Interviewer: A tyrosine near the target's C terminus stands out, with the end of an 85-residue minibinder gathered around it. The target is peroxisomal multifunctional enzyme type 2 from Myrmicinae ants, possibly a single domain.

Target: FYFAGAYIDLLDIKIGLPRANPCSGKTNLQSDALFTIIDEQVKRNPDEVKKINAIFLYNITVDGKPAAEWTLDLKKGEVHKGKPKSEKADTTLTIDDKDMVEIALGKLNPQLAFMRGKLKINGNIMLIQKLKNFMDTYKAKL

Starting binder: SYADRIRAQLLEAMEEAERRMEKVIRKYGSVSPELIKELDEIQDELFDSMVKILEDNGIKTDKYKEDIRDIIRLFTTMLMMRVLN

Predicted complex (target, then binder):
Amino acid sequence: FYFAGAYIDLLDIKIGLPRANPCSGKTNLQSDALFTIIDEQVKRNPDEVKKINAIFLYNITVDGKPAAEWTLDLKKGEVHKGKPKSEKADTTLTIDDKDMVEIALGKLNPQLAFMRGKLKINGNIMLIQKLKNFMDTYKAKL
Amino acid sequence: SYADRIRAQLLEAMEEAERRMEKVIRKYGSVSPELIKELDEIQDELFDSMVKILEDNGIKTDKYKEDIRDIIRLFTTMLMMRVLN
Repeated sequence: FYFAGAYIDLLDIKIGLPRANPCSGKTNLQSDALFTIIDEQVKRNPDEVKKINAIFLYNITVDGKPAAEWTLDLKKGEVHKGKPKSEKADTTLTIDDKDMVEIALGKLNPQLAFMRGKLKINGNIMLIQKLKNFMDTYKAKL
Repeated sequence: SYADRIRAQLLEAMEEAERRMEKVIRKYGSVSPELIKELDEIQDELFDSMVKILEDNGIKTDKYKEDIRDIIRLFTTMLMMRVLN
């Protein structure tokens, strides 16, 4: 039940489903739904998460301006909005809201995004490869 | 609202596909060509259902079909990870 809802949220944001009342049409960032999906994967895969054993800070931008901060605390197995609570991040990523979602959907290659300056990485870049491998475990086979 | 009714229909289709996919994933127990083939069939049927729901509600889908397929693939991938782990 709960599992499918985040994917419907992504679709609704992409399409912009019609609203009878314009005041009720306010939507969250596309990446908010994605981080909900990531949180589910982190909680269900504690052993894989422990292998990464790192803290990632995502700075999500819209039109080049800060819009959200998300922490993937893969030492504790937690995903939450905002900066890391107890330790500094091992790696900080800065990326536009739409680009983040396009990477997750497979439309934008993350290495190409990094080379083009769409994905900015500060800190241990090798940790990004571990995180990518965790997220991609079954994706390439479909 | 109109959007809420469309979302409810889409959610119902995805939950039905989720039940079918979960059953198939558990049947095979691991990633295999046979599992991928059966998941592909369910993904295609879900795609057709979601397009029909949107078009029945007056939404043209031509420019969103790639997005719909990509979201279904992400959904299927994450479901496989959830069930197999």

How do they meet?

Designer: That tyrosine is target Y138. The binder's third helix runs past it and target Y7 and F3, while its first helix reaches target I8 and P18. All structures and binding changes here are computed, not measured.

Interviewer: Take the binder substitutions D to E at position 70 and R to N at position 73.

Designer: This mutant is a far poorer predicted binder. In the third helix, D70 forms a salt bridge with target K107 and R73 lies against target L142. The mutant cannot be placed reliably, so the cause stays unclear.

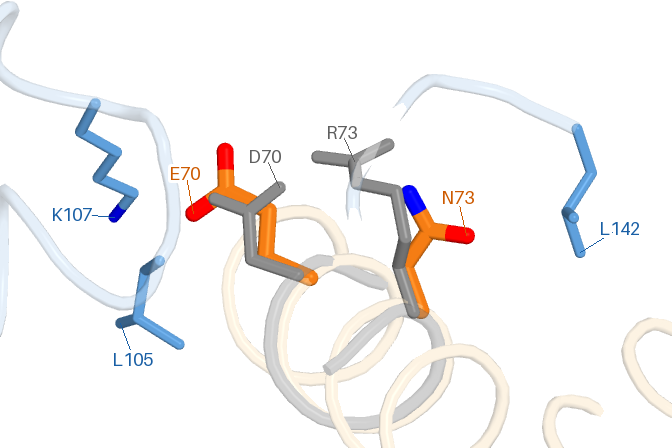
D to E at position 70 and R to N at position 73 near target L105, K107 and L142, with old side chains gray, new ones orange and target residues blue. Here and below, any dashes link polar atoms that lie close in one sampled model; the text follows the consensus of the predictions, so the two can differ.

Interviewer: D to K at position 40, with T to V at position 77?

Designer: They are predicted to improve binding greatly, giving a new running best. Binder K40, in the second helix, reaches target L142, where D40 has no stable partner. V77 keeps threonine's contacts with target Y138 and K139, while binder M78 and M81 gain target M135. Replacing a hydroxyl with a methyl may suit this greasy patch, though either substitution could be responsible.

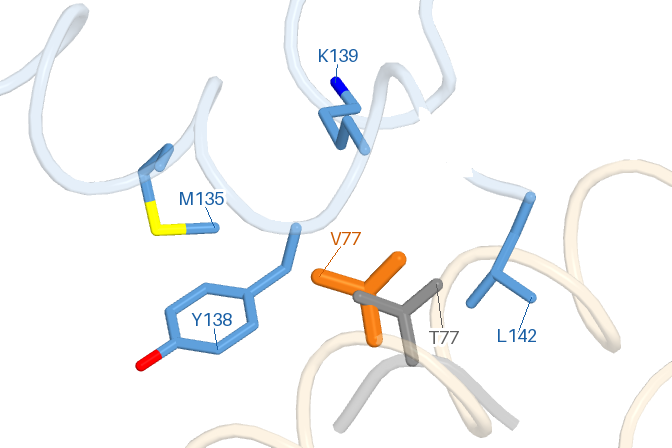
T to V at position 77, with target M135, Y138, K139 and L142.

Interviewer: I to V at position 68 and N to G at position 85?

Designer: Predicted binding is essentially unchanged, so the running best stays. Binder V68 settles against target L11, which isoleucine only grazes. At the binder's tip, glycine gives up a hydrogen bond to target Y138. The effects may be small or may cancel.

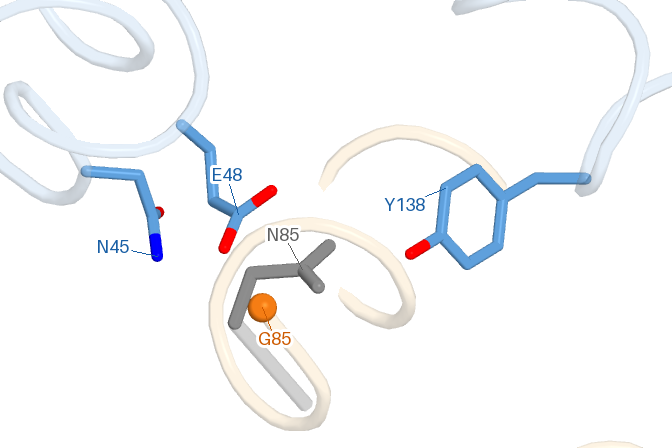
N to G at position 85, with target N45, E48 and Y138.

Interviewer: L to E at position 10 and I to P at position 71?

Designer: These are predicted to impair binding. Binder I71 nestles against target Y7, L10 and L11; proline loses Y7 and may distort the third helix. Binder E10 also brings negative charge near target D12.

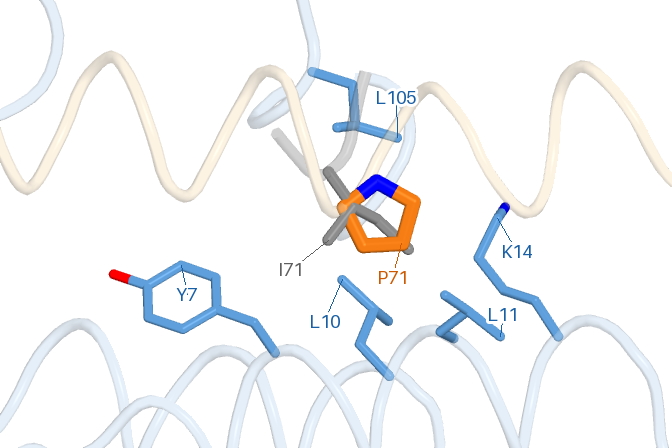
I to P at position 71, with target Y7, L10 and L11.

Interviewer: E to G at position 18 and Y to H at position 64?

Designer: The mutant is a comparable predicted binder and is not kept. Glycine drops the first helix's contact with target F3, while histidine, in a binder loop, meets target I15 as tyrosine does.

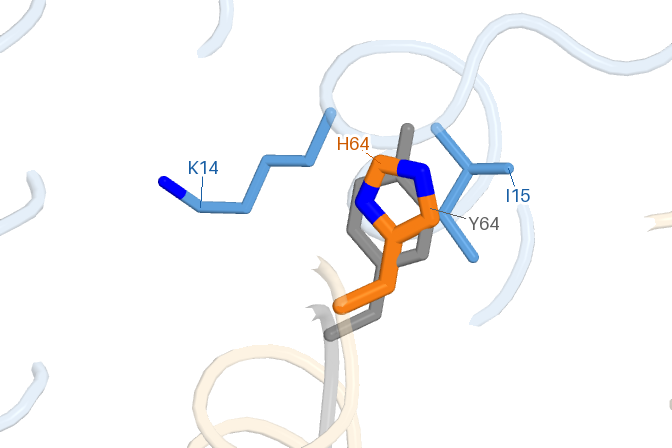
Y to H at position 64, with target K14 and I15.

Interviewer: Y to F at position 2 and N to K at position 85?

Designer: That makes a poorer predicted binder. Either ring at the binder's start rests on target P18, but lysine loses the hydrogen bond to target Y138. Since glycine loses it too without an overall penalty, the contacts leave this unexplained.

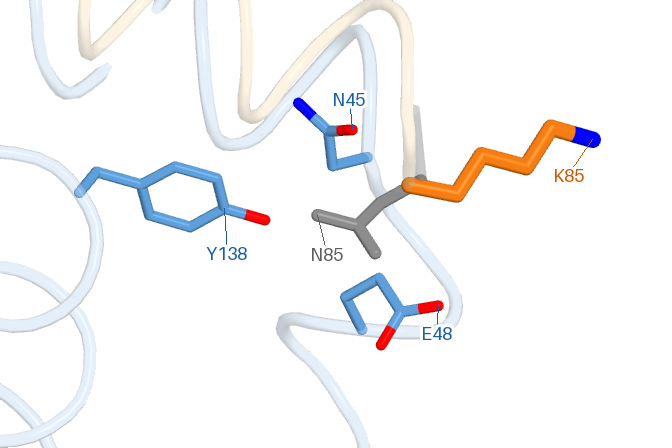
N to K at position 85, with target N45, E48 and Y138.

Interviewer: A to N at position 3 and R to A at position 7?

Designer: The pair is predicted to impair binding severely. Binder R7 forms salt bridges with target D9 and D12, which alanine cannot. N3 still hydrogen-bonds to target P18 but leaves L17. Lost charge pairing is a plausible cause.

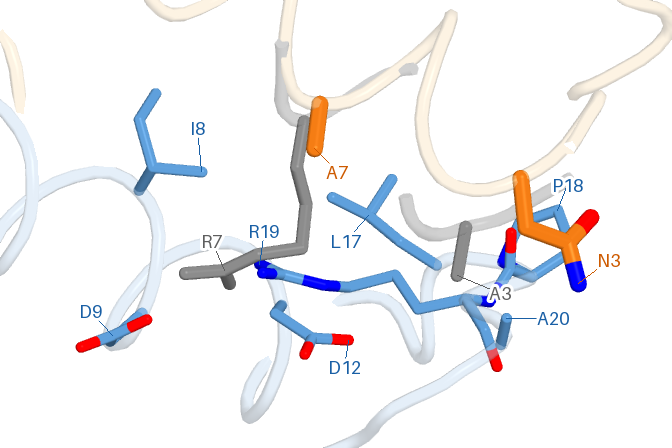
A to N at position 3 and R to A at position 7, with target D9, D12, L17 and P18.

Interviewer: M to K at position 81 and R to S at position 82?

Designer: This better predicted binder becomes the running best. Like methionine, binder K81 lies along target Y138, but it adds a salt bridge to target E48 and a hydrogen bond to the backbone of target F134. Serine removes a positive charge beside target R44, probably easing repulsion.

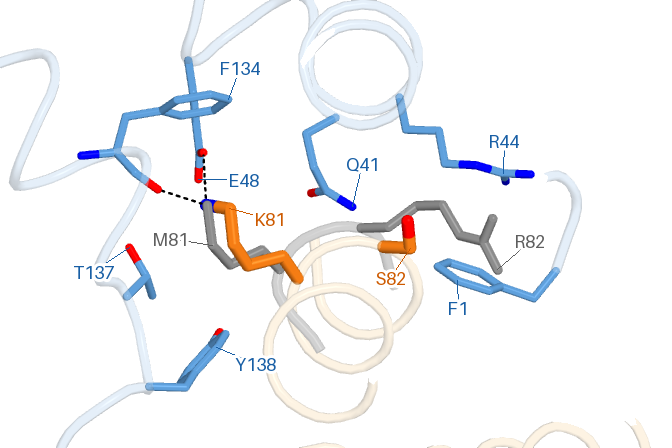
M to K at position 81 and R to S at position 82, with target R44, E48, F134 and Y138.

Interviewer: K to F at position 40 and D to Y at position 70?

Designer: Together they are predicted to impair binding sharply. Binder F40 still touches target L142, and Y70 retains target L105, but the salt bridge to target K107 disappears, as does binder R7's to target D12. Those charge pairs may matter more than added bulk.

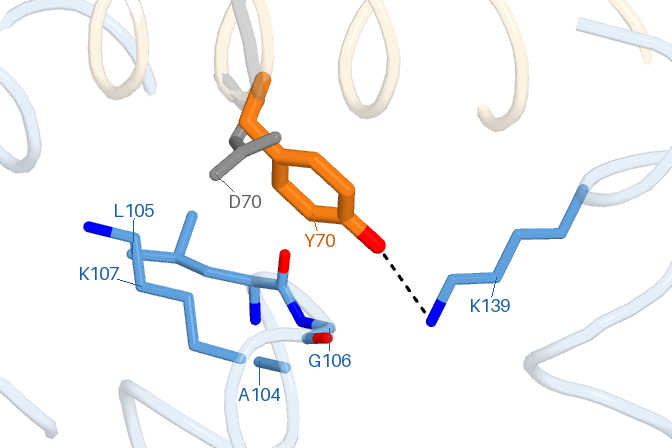
D to Y at position 70, with target L105 and K107.

Interviewer: Y to K at position 64 and E to M at position 66?

Designer: Predicted binding holds level, and the running best stands. Binder K64 keeps target I15 and hydrogen-bonds to the backbone of target K14, while M66 loses glutamate's contact with target K107. Position 64 looks tolerant.

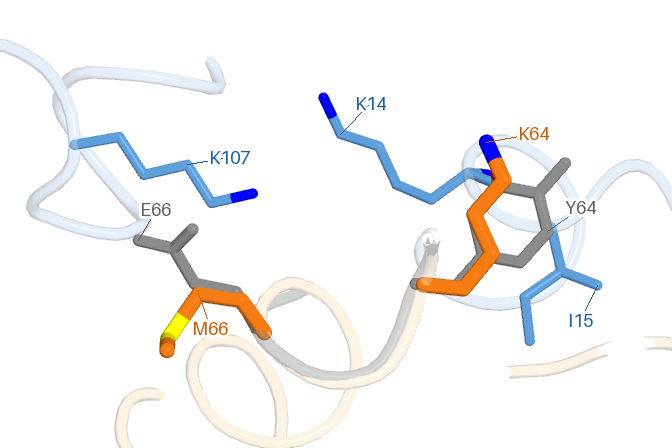
Y to K at position 64 and E to M at position 66, with target K14, I15 and K107.

Interviewer: M to Y at position 50 and M to I at position 80?

Designer: The result is a much poorer predicted binder. Binder M80 spans target Y138 and L142, whereas the shorter, branched isoleucine reaches only Y138. Binder Y50 presses on target L11, and the first helix loses contacts with target P18, perhaps displaced by that bulk.

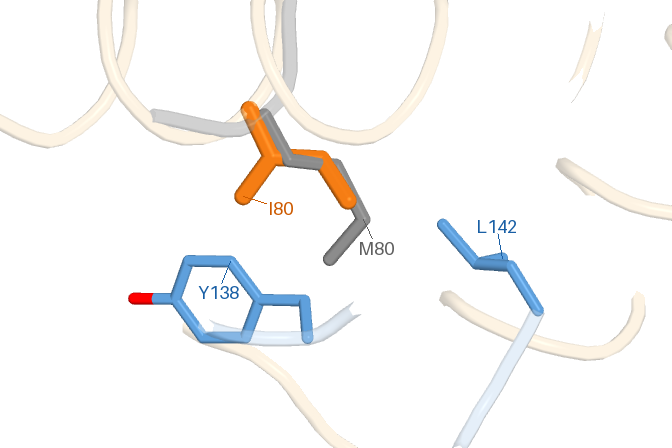
M to I at position 80, with target Y138 and L142.

Interviewer: L to A at position 54 and F to W at position 75?

Designer: They are predicted to impair binding. Alanine in the second helix no longer reaches target I15. Binder F75 fits against target A4 and Y7, while tryptophan keeps only Y7. Both reduce nonpolar contact.

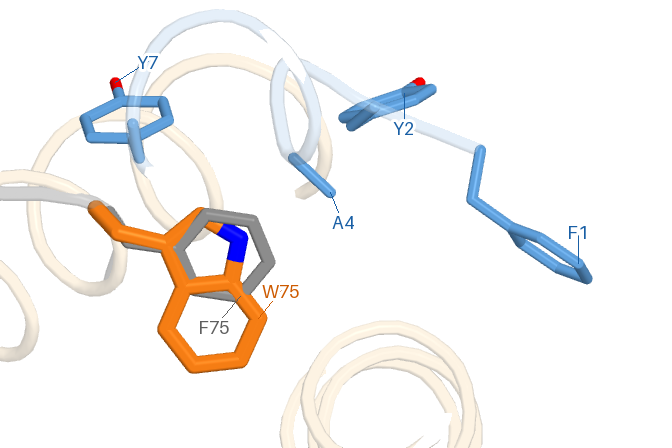
F to W at position 75, with target A4 and Y7.

Interviewer: F to N at position 75 and K to G at position 81?

Designer: This mutant is a poorer predicted binder. Asparagine also loses target A4, suggesting phenylalanine's shape suits that spot. Glycine surrenders lysine's links to target E48 and F134 and scarcely meets Y138.

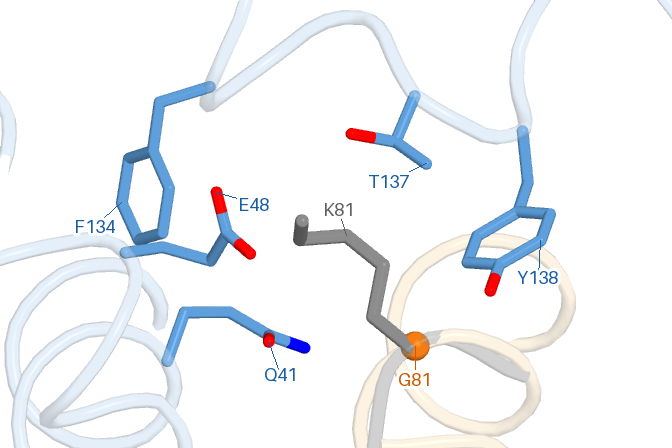
K to G at position 81, with target E48, F134 and Y138.

Interviewer: E to I at position 18 and S to E at position 82?

Designer: These are predicted to impair binding. Binder E82 touches target R44 without forming a salt bridge. Isoleucine loses a hydrogen bond to the backbone of target F1, and binder R7 parts from target D12, which may outweigh the new contact.

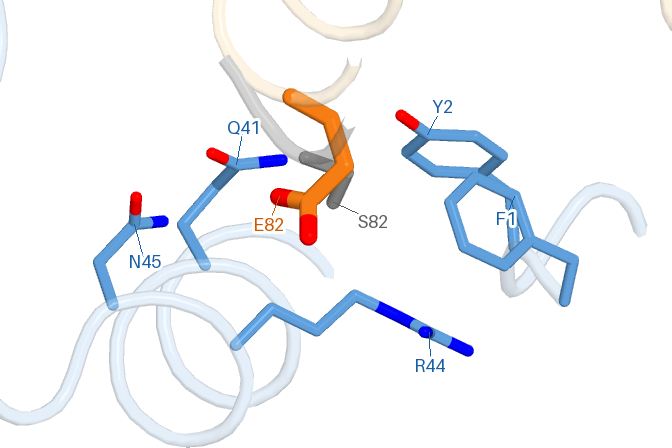
S to E at position 82, with target F1 and R44.

Interviewer: K to Q at position 81 and S to I at position 82?

Designer: They are predicted to improve binding and carry forward as the running best. Glutamine keeps the hydrogen bond to target F134 and contact with Y138, though the E48 salt bridge goes. Isoleucine fits against target F3, Q41 and R44, where serine makes little contact, probably adding packing without repulsion.

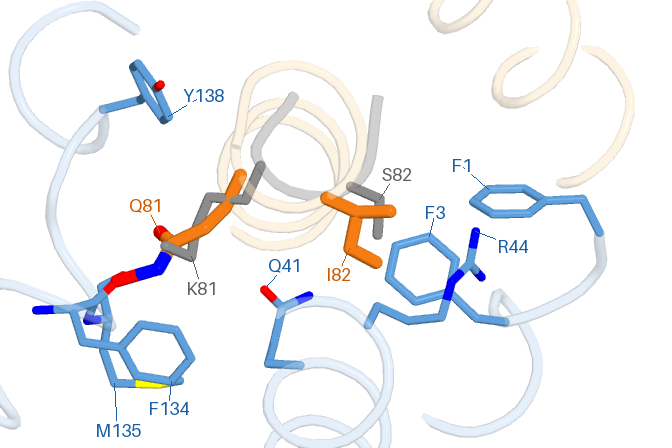
K to Q at position 81 and S to I at position 82, with target F3, Q41, R44, F134 and Y138.

Interviewer: V to M at position 31 and R to E at position 73?

Designer: That gives a far poorer predicted binder. Methionine keeps the binder loop against target Y138 and K141. Glutamate loses arginine's contact with target L142, as does binder I36. L142 ends the chain, so its carboxylate might disfavor a nearby acid.

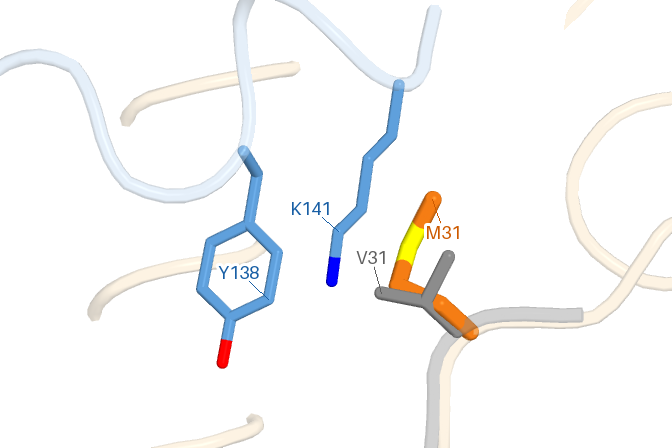
V to M at position 31, with target Y138 and K141.

Interviewer: Which design is best overall?

Designer: The one combining K40, V77, Q81 and I82, a far better predicted binder than the start, with a confidently modelled interface.

Final binder: SYADRIRAQLLEAMEEAERRMEKVIRKYGSVSPELIKELKEIQDELFDSMVKILEDNGIKTDKYKEDIRDIIRLFTVMLMQIVLN

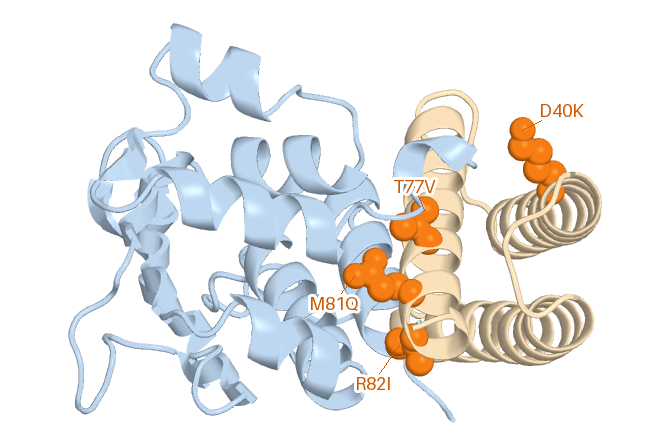
The final complex, with the target pale blue, the binder pale orange and side chains differing from the start as orange spheres.

Interviewer: What does this target want from a binder?

Designer: Substitutions come in pairs, so individual preferences are inferred. The predictions favor nonpolar binder side chains: I71 and F75 against target Y7, V77 and M80 around target Y138 and L142, and I82 beside target F3. They favor binder R7 facing target D9 and D12, D70 facing target K107, long basic side chains at 40 and 73, and a hydrogen-bond donor at 81 for target F134. They disfavor proline in the third helix, losing the charge pairs at 7 and 70, shortening the side chains that reach target L142, and positive charge beside target R44.